# Reading a minibinder's interface with a Streptomyces recombinase

Target, a resolvase/invertase-type recombinase catalytic domain-containing protein from Streptomyces: MGAARPVSALAFIYDRSATRSHSLLDLRLIGCQNYAARWGWEVAGTWVDFGDHAIDIQRPQFGELLDAMRTQAGRRKVICLVHNWGRLAQDGDVCLRQQQRVAQAGGCTATTFDESDERRRAVLSGVGCW

Starting binder, 65 residues: SDPKLVSLIQQLEDFTNADPDDPEAKKIITKLLAGFKEVRKYGSPADKEKAAYYISMINELLAYL

Structure prediction before any mutation:
């Protein structure tokens, strides 16, 4: 009879913390939760890499996030949500690689500063730009 | 967007990645708040709306500092 209500996106919140101080980490995670709520996104979970894992390219919790994304990507829009791009990586090339890993999992990456790789990709039209 | 607003947003992003034990942290965030409040008051309608969002973010940050 009428169109079904669109299913809301799933947000997979990621952060990393090389230090043992949790105050800014907690702040950033709350910011991600509030951002998801503002857009009506359902929060699927929160993944945080600590210490050496926060610096190391391996990032086991980011890997777990990607696995969780893959299980949902065929059914729902899936979004890796970080507070800002630095939460993916300090180095720009590493950050782009992590964004590509999210894309390969079937999702996109967004920040609480209202940026996304999906929006950036839509603006850029060149071959070889991701 | 207004270059002042773009600069304030970048400074806020840098702040959220910084060490919260910096003795200048509260001074830095308070200065950013004042800057965003100026944009909220005098900016274009679009810039005012953006500034309001970042003022809300800063108020959350201040609750944890």
């Amino acid at each position: 009879m009428g169109a079904a209500r669109p299913v809301s996106a799933l947000a997979f919140i990621y952060d990393r913390s090389a230090t043992r101080s949790h105050s800014l980490l907690d702040l950033r995670l709350i910011g991600c939760q509030n951002y998801a709520a503002r857009w009506g996104w359902e929060v699927a979970g929160t993944w945080v890499d600590f210490g050496d894992h926060a610096i190391d390219i391996q990032r086991p919790q980011f890997g777990e996030l990607l696995d969780a994304m893959r299980t949902q990507a065929g059914r729902r829009k899936v979004i890796c949500l970080v507070h800002n791009w630095g939460r993916l990586a300090q180095d720009g090339d590493v950050c782009l690689r992590q964004q590509q890993r999210v894309a390969q999992a079937g999702g996109c990456t967004a920040t609480t500063f209202d940026e996304s790789d999906e929006r950036r990709r839509a603006v850029l039209s060149g071959v070889g730009c991701w | 967007s207004d270059p002042k607003l773009v600069s304030l947003i970048q400074q806020l992003e840098d702040f959220t990645n910084a060490d919260p034990d910096d003795p200048e942290a509260k001074k830095i965030i308070t200065k950013l708040l004042a800057g965003f409040k100026e944009v909220r008051k005098y900016g274009s309608p679009a810039d005012k709306e953006k500034a309001a969002y970042y003022i809300s973010m800063i108020n959350e940050l201040l609750a944890y500092l």

The site includes a helical stretch of the target carrying L24, L27, R28 and N34, along with target H83, N84, R87, F113 and E115. The binder meets it with helix 1, the following loop and helix 3. All structures and outcomes here are computed, and none comes from an experiment.

Each mutant is made from, and compared with, the best design so far, called the working design. Residues belong to the binder unless marked as the target's.

## Around target F113 and N84

Problem: Y54, in helix 3, rests against target F113. Predict the effect of Y54L on complex formation.

Solution: Complex formation is predicted to be strongly disfavoured, and no reliable pose emerges. Leucine probably cannot replace the broad contact between aromatic rings.

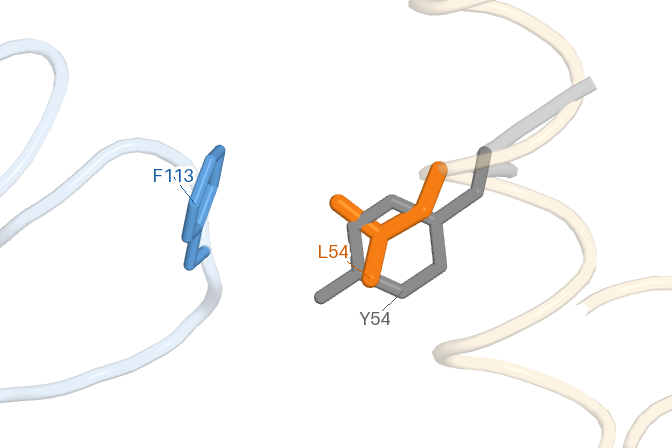
Y54L beside target F113, with the old side chain gray, the new one orange and the target blue. Only one of the repeated predictions is pictured each time, with dashes for its possible hydrogen bonds; the discussion ignores those that don't recur across predictions.

Problem: N17, in the loop, hydrogen-bonds to target N84 and R87. Does N17Q hurt binding?

Solution: Yes, predicted binding suffers badly, and the binder's placement becomes uncertain. Glutamine keeps the amide but is longer, suggesting that these bonds need a precise reach.

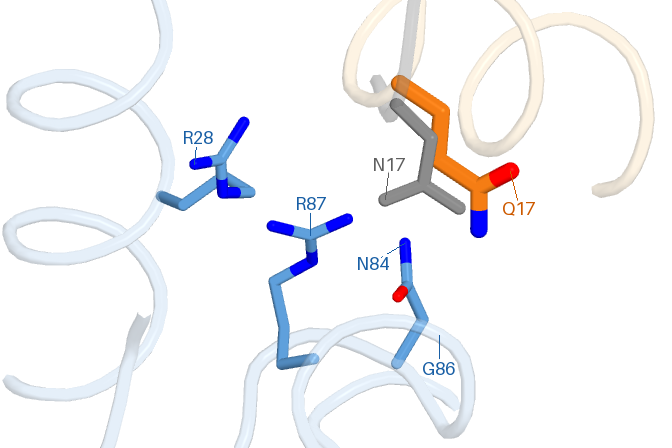
N17Q with target R28, N84, G86 and R87.

Problem: E13, in helix 1, lies against target N84 and F113, near the like charge of target E115. Explain how E13V changes binding.

Solution: It sharply erodes modelled binding, leaving no dependable pose. Any relief from repulsion may be outweighed by valine's short reach and poorer fit to a helix.

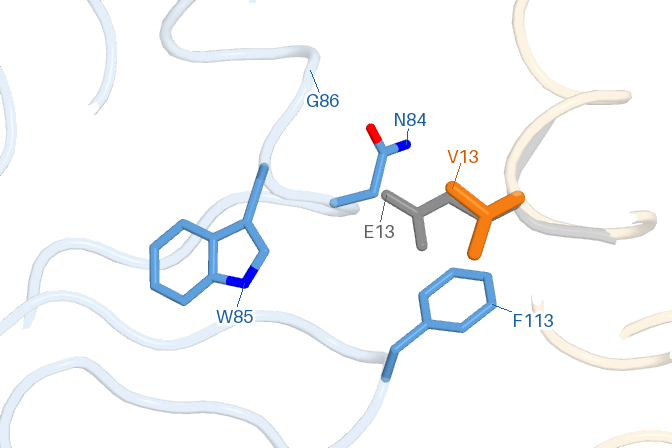
E13V overlaid on the working design's pose, near target N84 and F113.

Problem: E13 contacts target N84 and F113, while N17 bonds to target N84 and R87. Does E13I+N17V tend to improve or spoil binding?

Solution: It is predicted to spoil it severely, with no convincing complex. Both edits replace polar groups with branched hydrocarbons, though their shares of the loss cannot be separated.

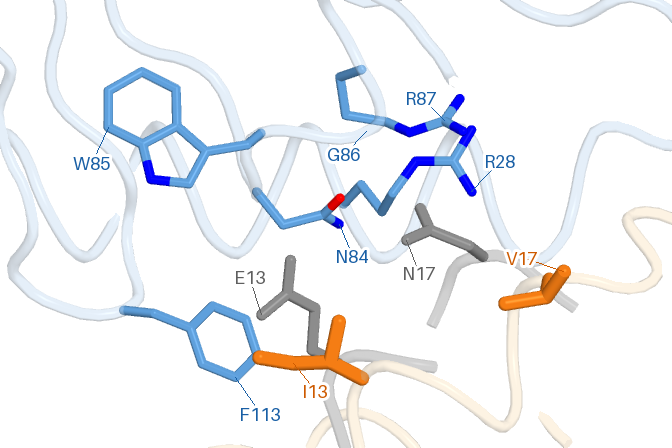
E13I+N17V overlaid on the working design's pose, near target N84, R87 and F113.

Problem: T16, in helix 1, touches target H83 and hydrogen-bonds to target N84 and, through its backbone, target R28. Y54 meets target F113. Predict the outcome of T16L+Y54F.

Solution: Complex formation is predicted to be heavily disfavoured, and the pose is unresolved. Each edit removes a hydroxyl, and leucine adds bulk; either position could be responsible.

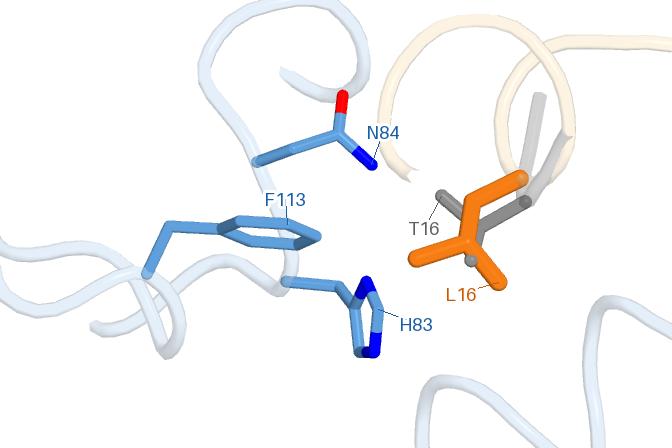
T16L overlaid on the working design's pose, near target H83, N84 and F113.

## Across the helical face, from target L27 to E115

Problem: F15, in helix 1, grazes target L24, and L61, in helix 3, leans on target L27. Does F15H+L61G hurt binding?

Solution: Yes, computed binding falls steeply, without a trustworthy pose. Both edits reduce hydrophobic surface, and glycine may also loosen helix 3.

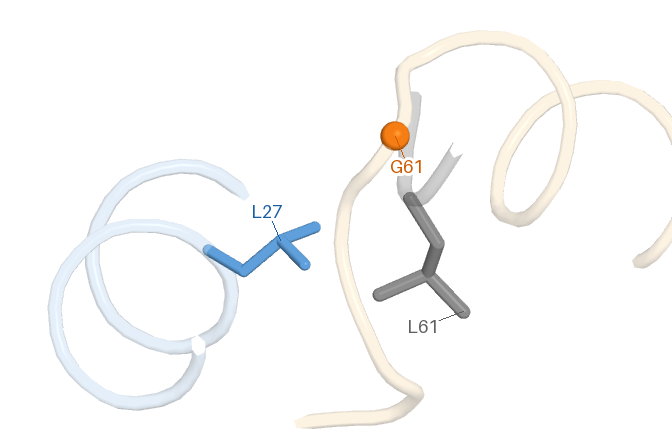
L61G overlaid on the working design's pose, beside target L27.

Problem: E13 touches target N84 and F113 close to target E115, and L61 contacts target L27. How does E13K+L61M change binding?

Solution: It boosts predicted binding, and this mutant becomes the working design. The pose shifts: K13 lies against target F113 and forms a salt bridge with target E115, while M61 retains the contact with target L27. Turning repulsion into attraction is a plausible reason, but neither edit is tested alone.

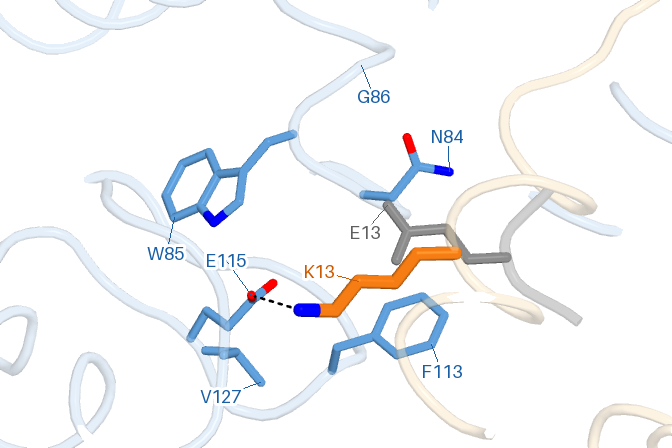
E13K with target N84, F113 and E115.

Problem: T16 still touches target H83 and bonds to target R28 and N84. Does T16I improve or spoil binding?

Solution: It is expected to spoil it. I16 presses against target R28 and H83 but loses the hydrogen bonds, suggesting that a larger, nonpolar group suits this polar spot poorly.

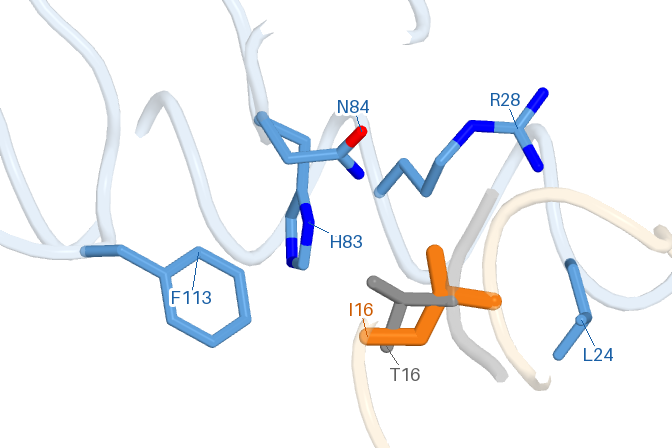
T16I with target R28, H83 and N84.

Problem: L12, in helix 1, sits against target F113. Predict how L12F affects complex formation.

Solution: It is predicted to be disfavoured. F12 still meets target F113, T16 gains a hydrogen bond to target H83, and M57 reaches target G31. These contacts do not explain the loss.

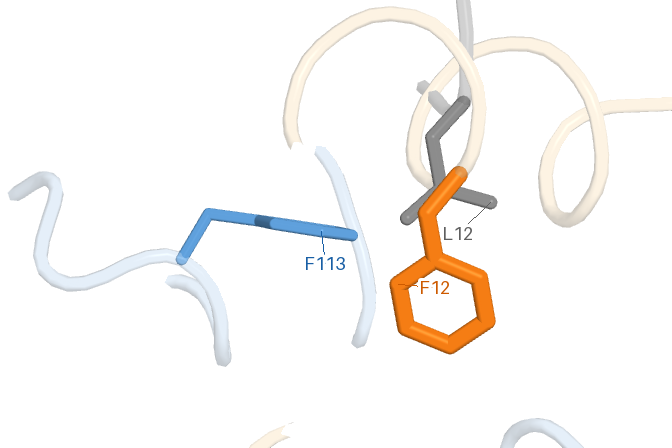
L12F beside target F113.

Problem: T16 sits among target R28, H83 and N84. Does T16K hurt binding?

Solution: Yes, the predicted damage is large, and no pose is well supported. Lysine may be too long here, and its charge could repel target R28.

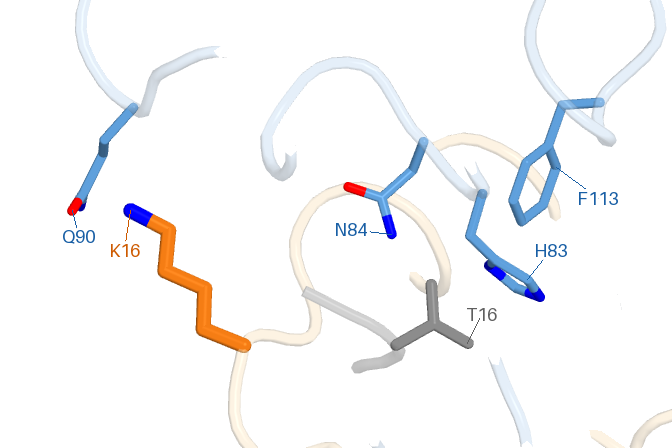
T16K overlaid on the working design's pose, near target H83, N84 and Q90.

## The loop after helix 1 and its neighbours

Problem: D19, in the loop, only brushes target S17, A18 and L24. Explain briefly how D19L changes binding.

Solution: It erodes predicted binding. L19 finds no lasting contact, perhaps because the nearby target R28 and R87 favour an acid over a hydrocarbon.

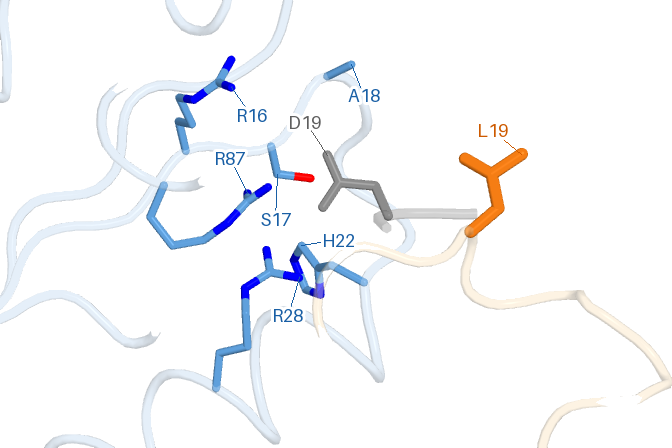
D19L with target S17, A18, R28 and R87.

Problem: D19 skims target S17, A18 and L24, while M57, in helix 3, now lightly touches target H83, T112 and F113. Does D19E+M57F improve or spoil binding?

Solution: It greatly spoils modelled binding, leaving the arrangement uncertain. Both side chains grow, so crowding is possible, but the light contacts offer no firm explanation.

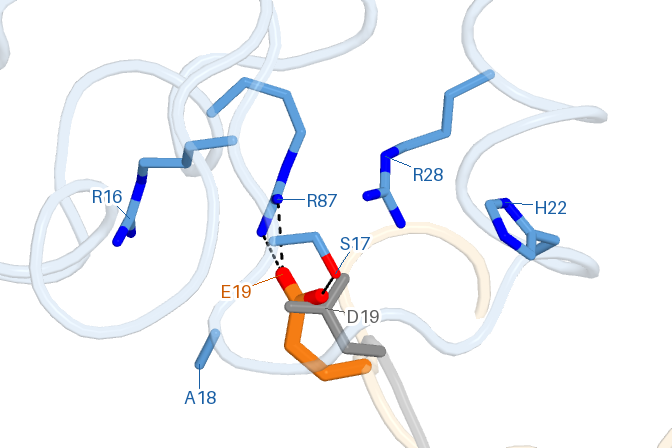
D19E with target S17, A18, R28 and R87.

Problem: K13 lies along target F113 and pairs with target E115. Predict the outcome of K13V.

Solution: Complex formation is predicted to be strongly disfavoured, with no credible pose. Valine cannot form the salt bridge, and since it also loses to glutamate, length or helix preference probably matters too.

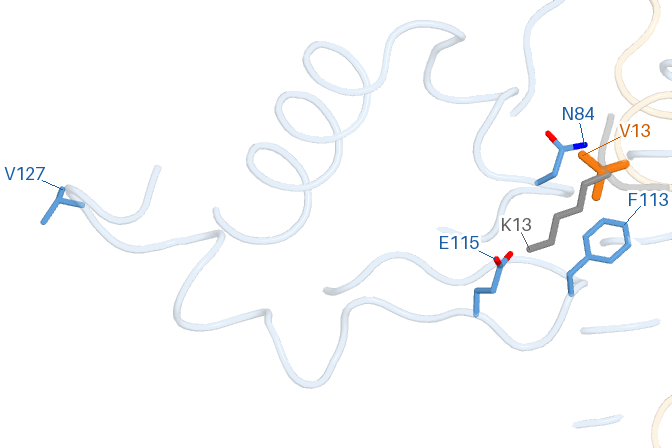
K13V with target N84, F113 and E115.

Problem: P20, in the loop, touches target L24 in the starting design but now has no consistent partner. Does P20G hurt binding?

Solution: No, it is predicted to help, and P20G joins the working design. G20 makes a backbone-to-backbone hydrogen bond with target L24, D21 bonds to the backbone of target S23, and N17 settles against target N84. Glycine has the flexibility and backbone NH that proline lacks, which probably lets the loop fit more closely.

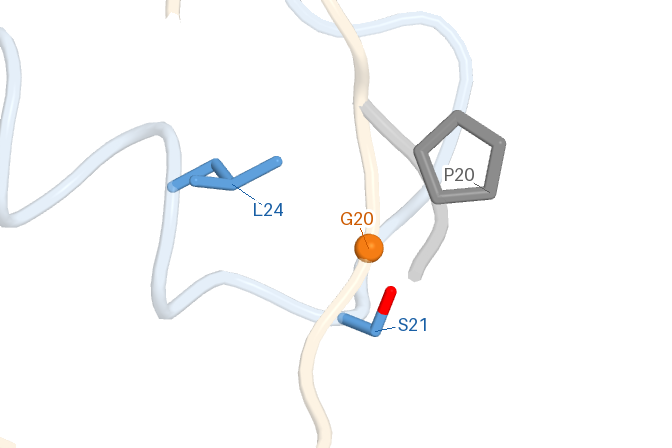
P20G with target S21 and L24.

Problem: Y54 contacts target F113, and the terminal L65 grazes target L27. How does Y54F+L65D change binding?

Solution: It erodes computed binding. F54 stays against target F113, but D65 has no stable contact. The loop also loses a salt bridge from D19 to target R28 and the bond from G20 to target L24, so either edit may disturb how the binder sits.

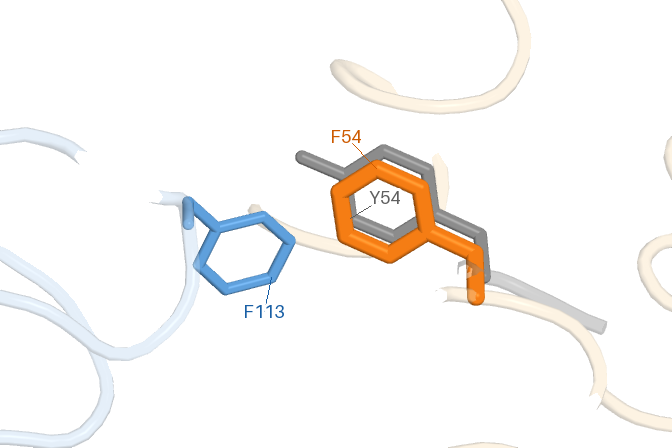
Y54F beside target F113.

Problem: N17 touches target N84 and bonds to target R87 through side chain and backbone; M57 rests on target H83. Does N17Y+M57N improve or spoil binding?

Solution: It is predicted to spoil it badly. Y17 contacts target N84 and G86 but keeps only the backbone bond to target R87, while N57 merely skims target I30, G31 and N34. T16 gains a backbone bond to target N84, and E60 loses hold of target N34. Losing either the amide at 17 or the methionine's packing could contribute.

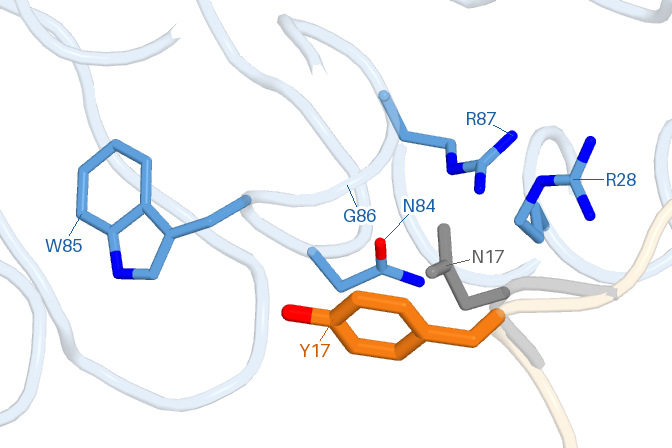
N17Y with target N84, G86 and R87.

Problem: T16 retains its contacts with target R28, H83 and N84. Predict the effect of T16Q on complex formation.

Solution: It is predicted to be disfavoured. Q16 touches target R28 and H83, hydrogen-bonds to the latter, and makes backbone bonds to target R28 and N84; D22 also reaches target L24. The contacts leave the loss unexplained, although every replacement tried at 16 is larger than threonine.

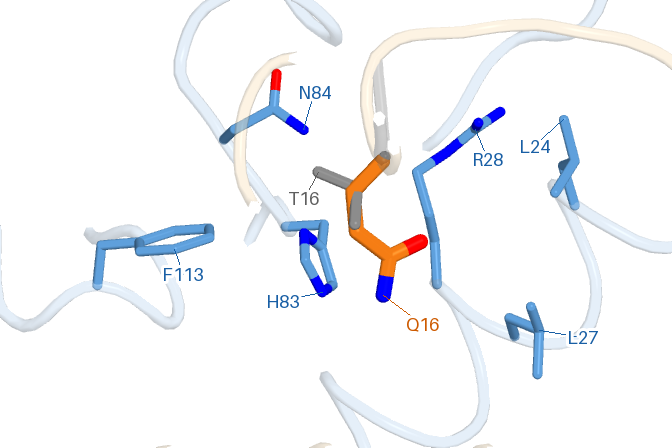
T16Q with target R28, H83 and N84.

## Along the target helix, from L24 to N34

Problem: The backbone of loop residue A18 hydrogen-bonds to target R28. Does A18K hurt binding?

Solution: No, predicted binding is essentially unchanged, and the working design keeps A18. K18 adds contact with target L24 and preserves the backbone bond, which probably depends little on the side chain.

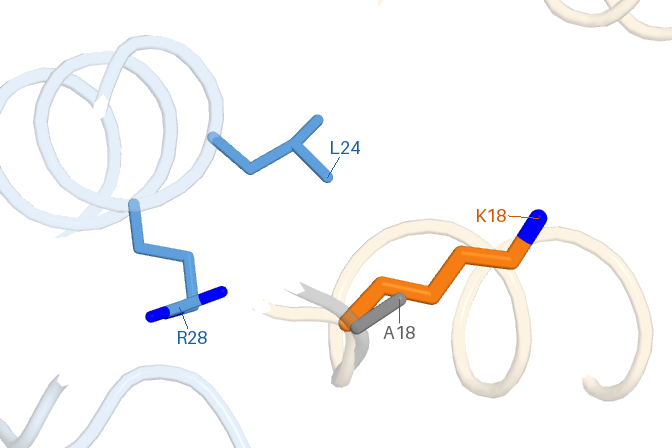
A18K with target L24 and R28.

Problem: E60, in helix 3, touches and hydrogen-bonds to target N34. Explain how E60A changes binding.

Solution: It boosts predicted binding and is carried forward. A60 just brushes target I30, and S56 now bonds to target N34. T16 loses its bond to target N84, and N17 its backbone bond to target R87. The smaller residue may let helix 3 sit more comfortably, though this exchange of contacts does not settle the reason.

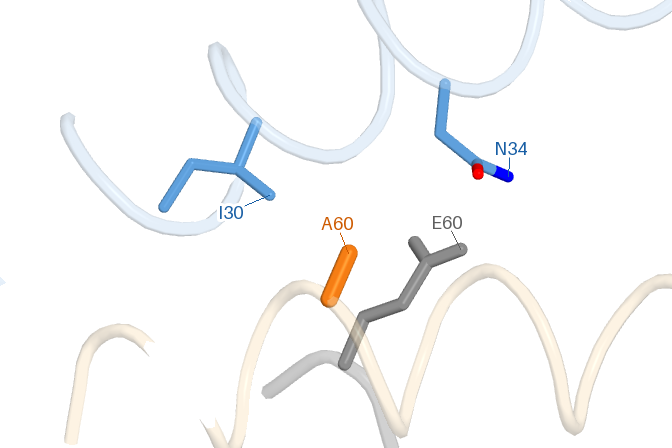
E60A with target I30 and N34.

## The whole interface

The best design carries E13K+P20G+E60A+L61M. It has a confidently modelled interface and is predicted to bind far better than the start.

Final sequence: SDPKLVSLIQQLKDFTNADGDDPEAKKIITKLLAGFKEVRKYGSPADKEKAAYYISMINAMLAYL

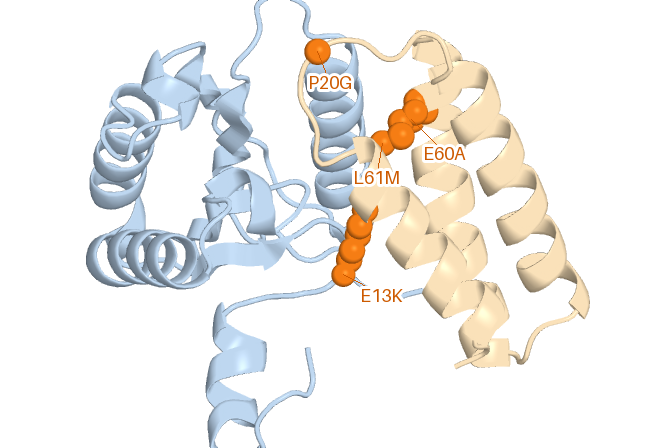
The final complex, with the target pale blue, the binder pale orange and side chains that differ from the start as orange spheres.

The predictions favour hydrophobic packing on either side of a polar centre. I9, L12, K13 and Y54 surround target F113, while F15, M61, Y64 and L65 cover target L27, and Y53 lies against target Y35 and R38. Leucine is preferred to phenylalanine at 12, and tyrosine to leucine at 54. Position 13 appears to want a long, positive side chain that reaches target E115.

In the centre, they favour short polar residues: T16 by target H83, N17 by target N84 and R87, and an acidic D19 paired with target R28 and R87. Glycine at 20 suits backbone bonding to target S21, S23 and L24, and a small residue at 60 appears to leave target N34 to S56. They argue against valine at 13, larger side chains at 16 or 17, and leucine in place of the acid at 19.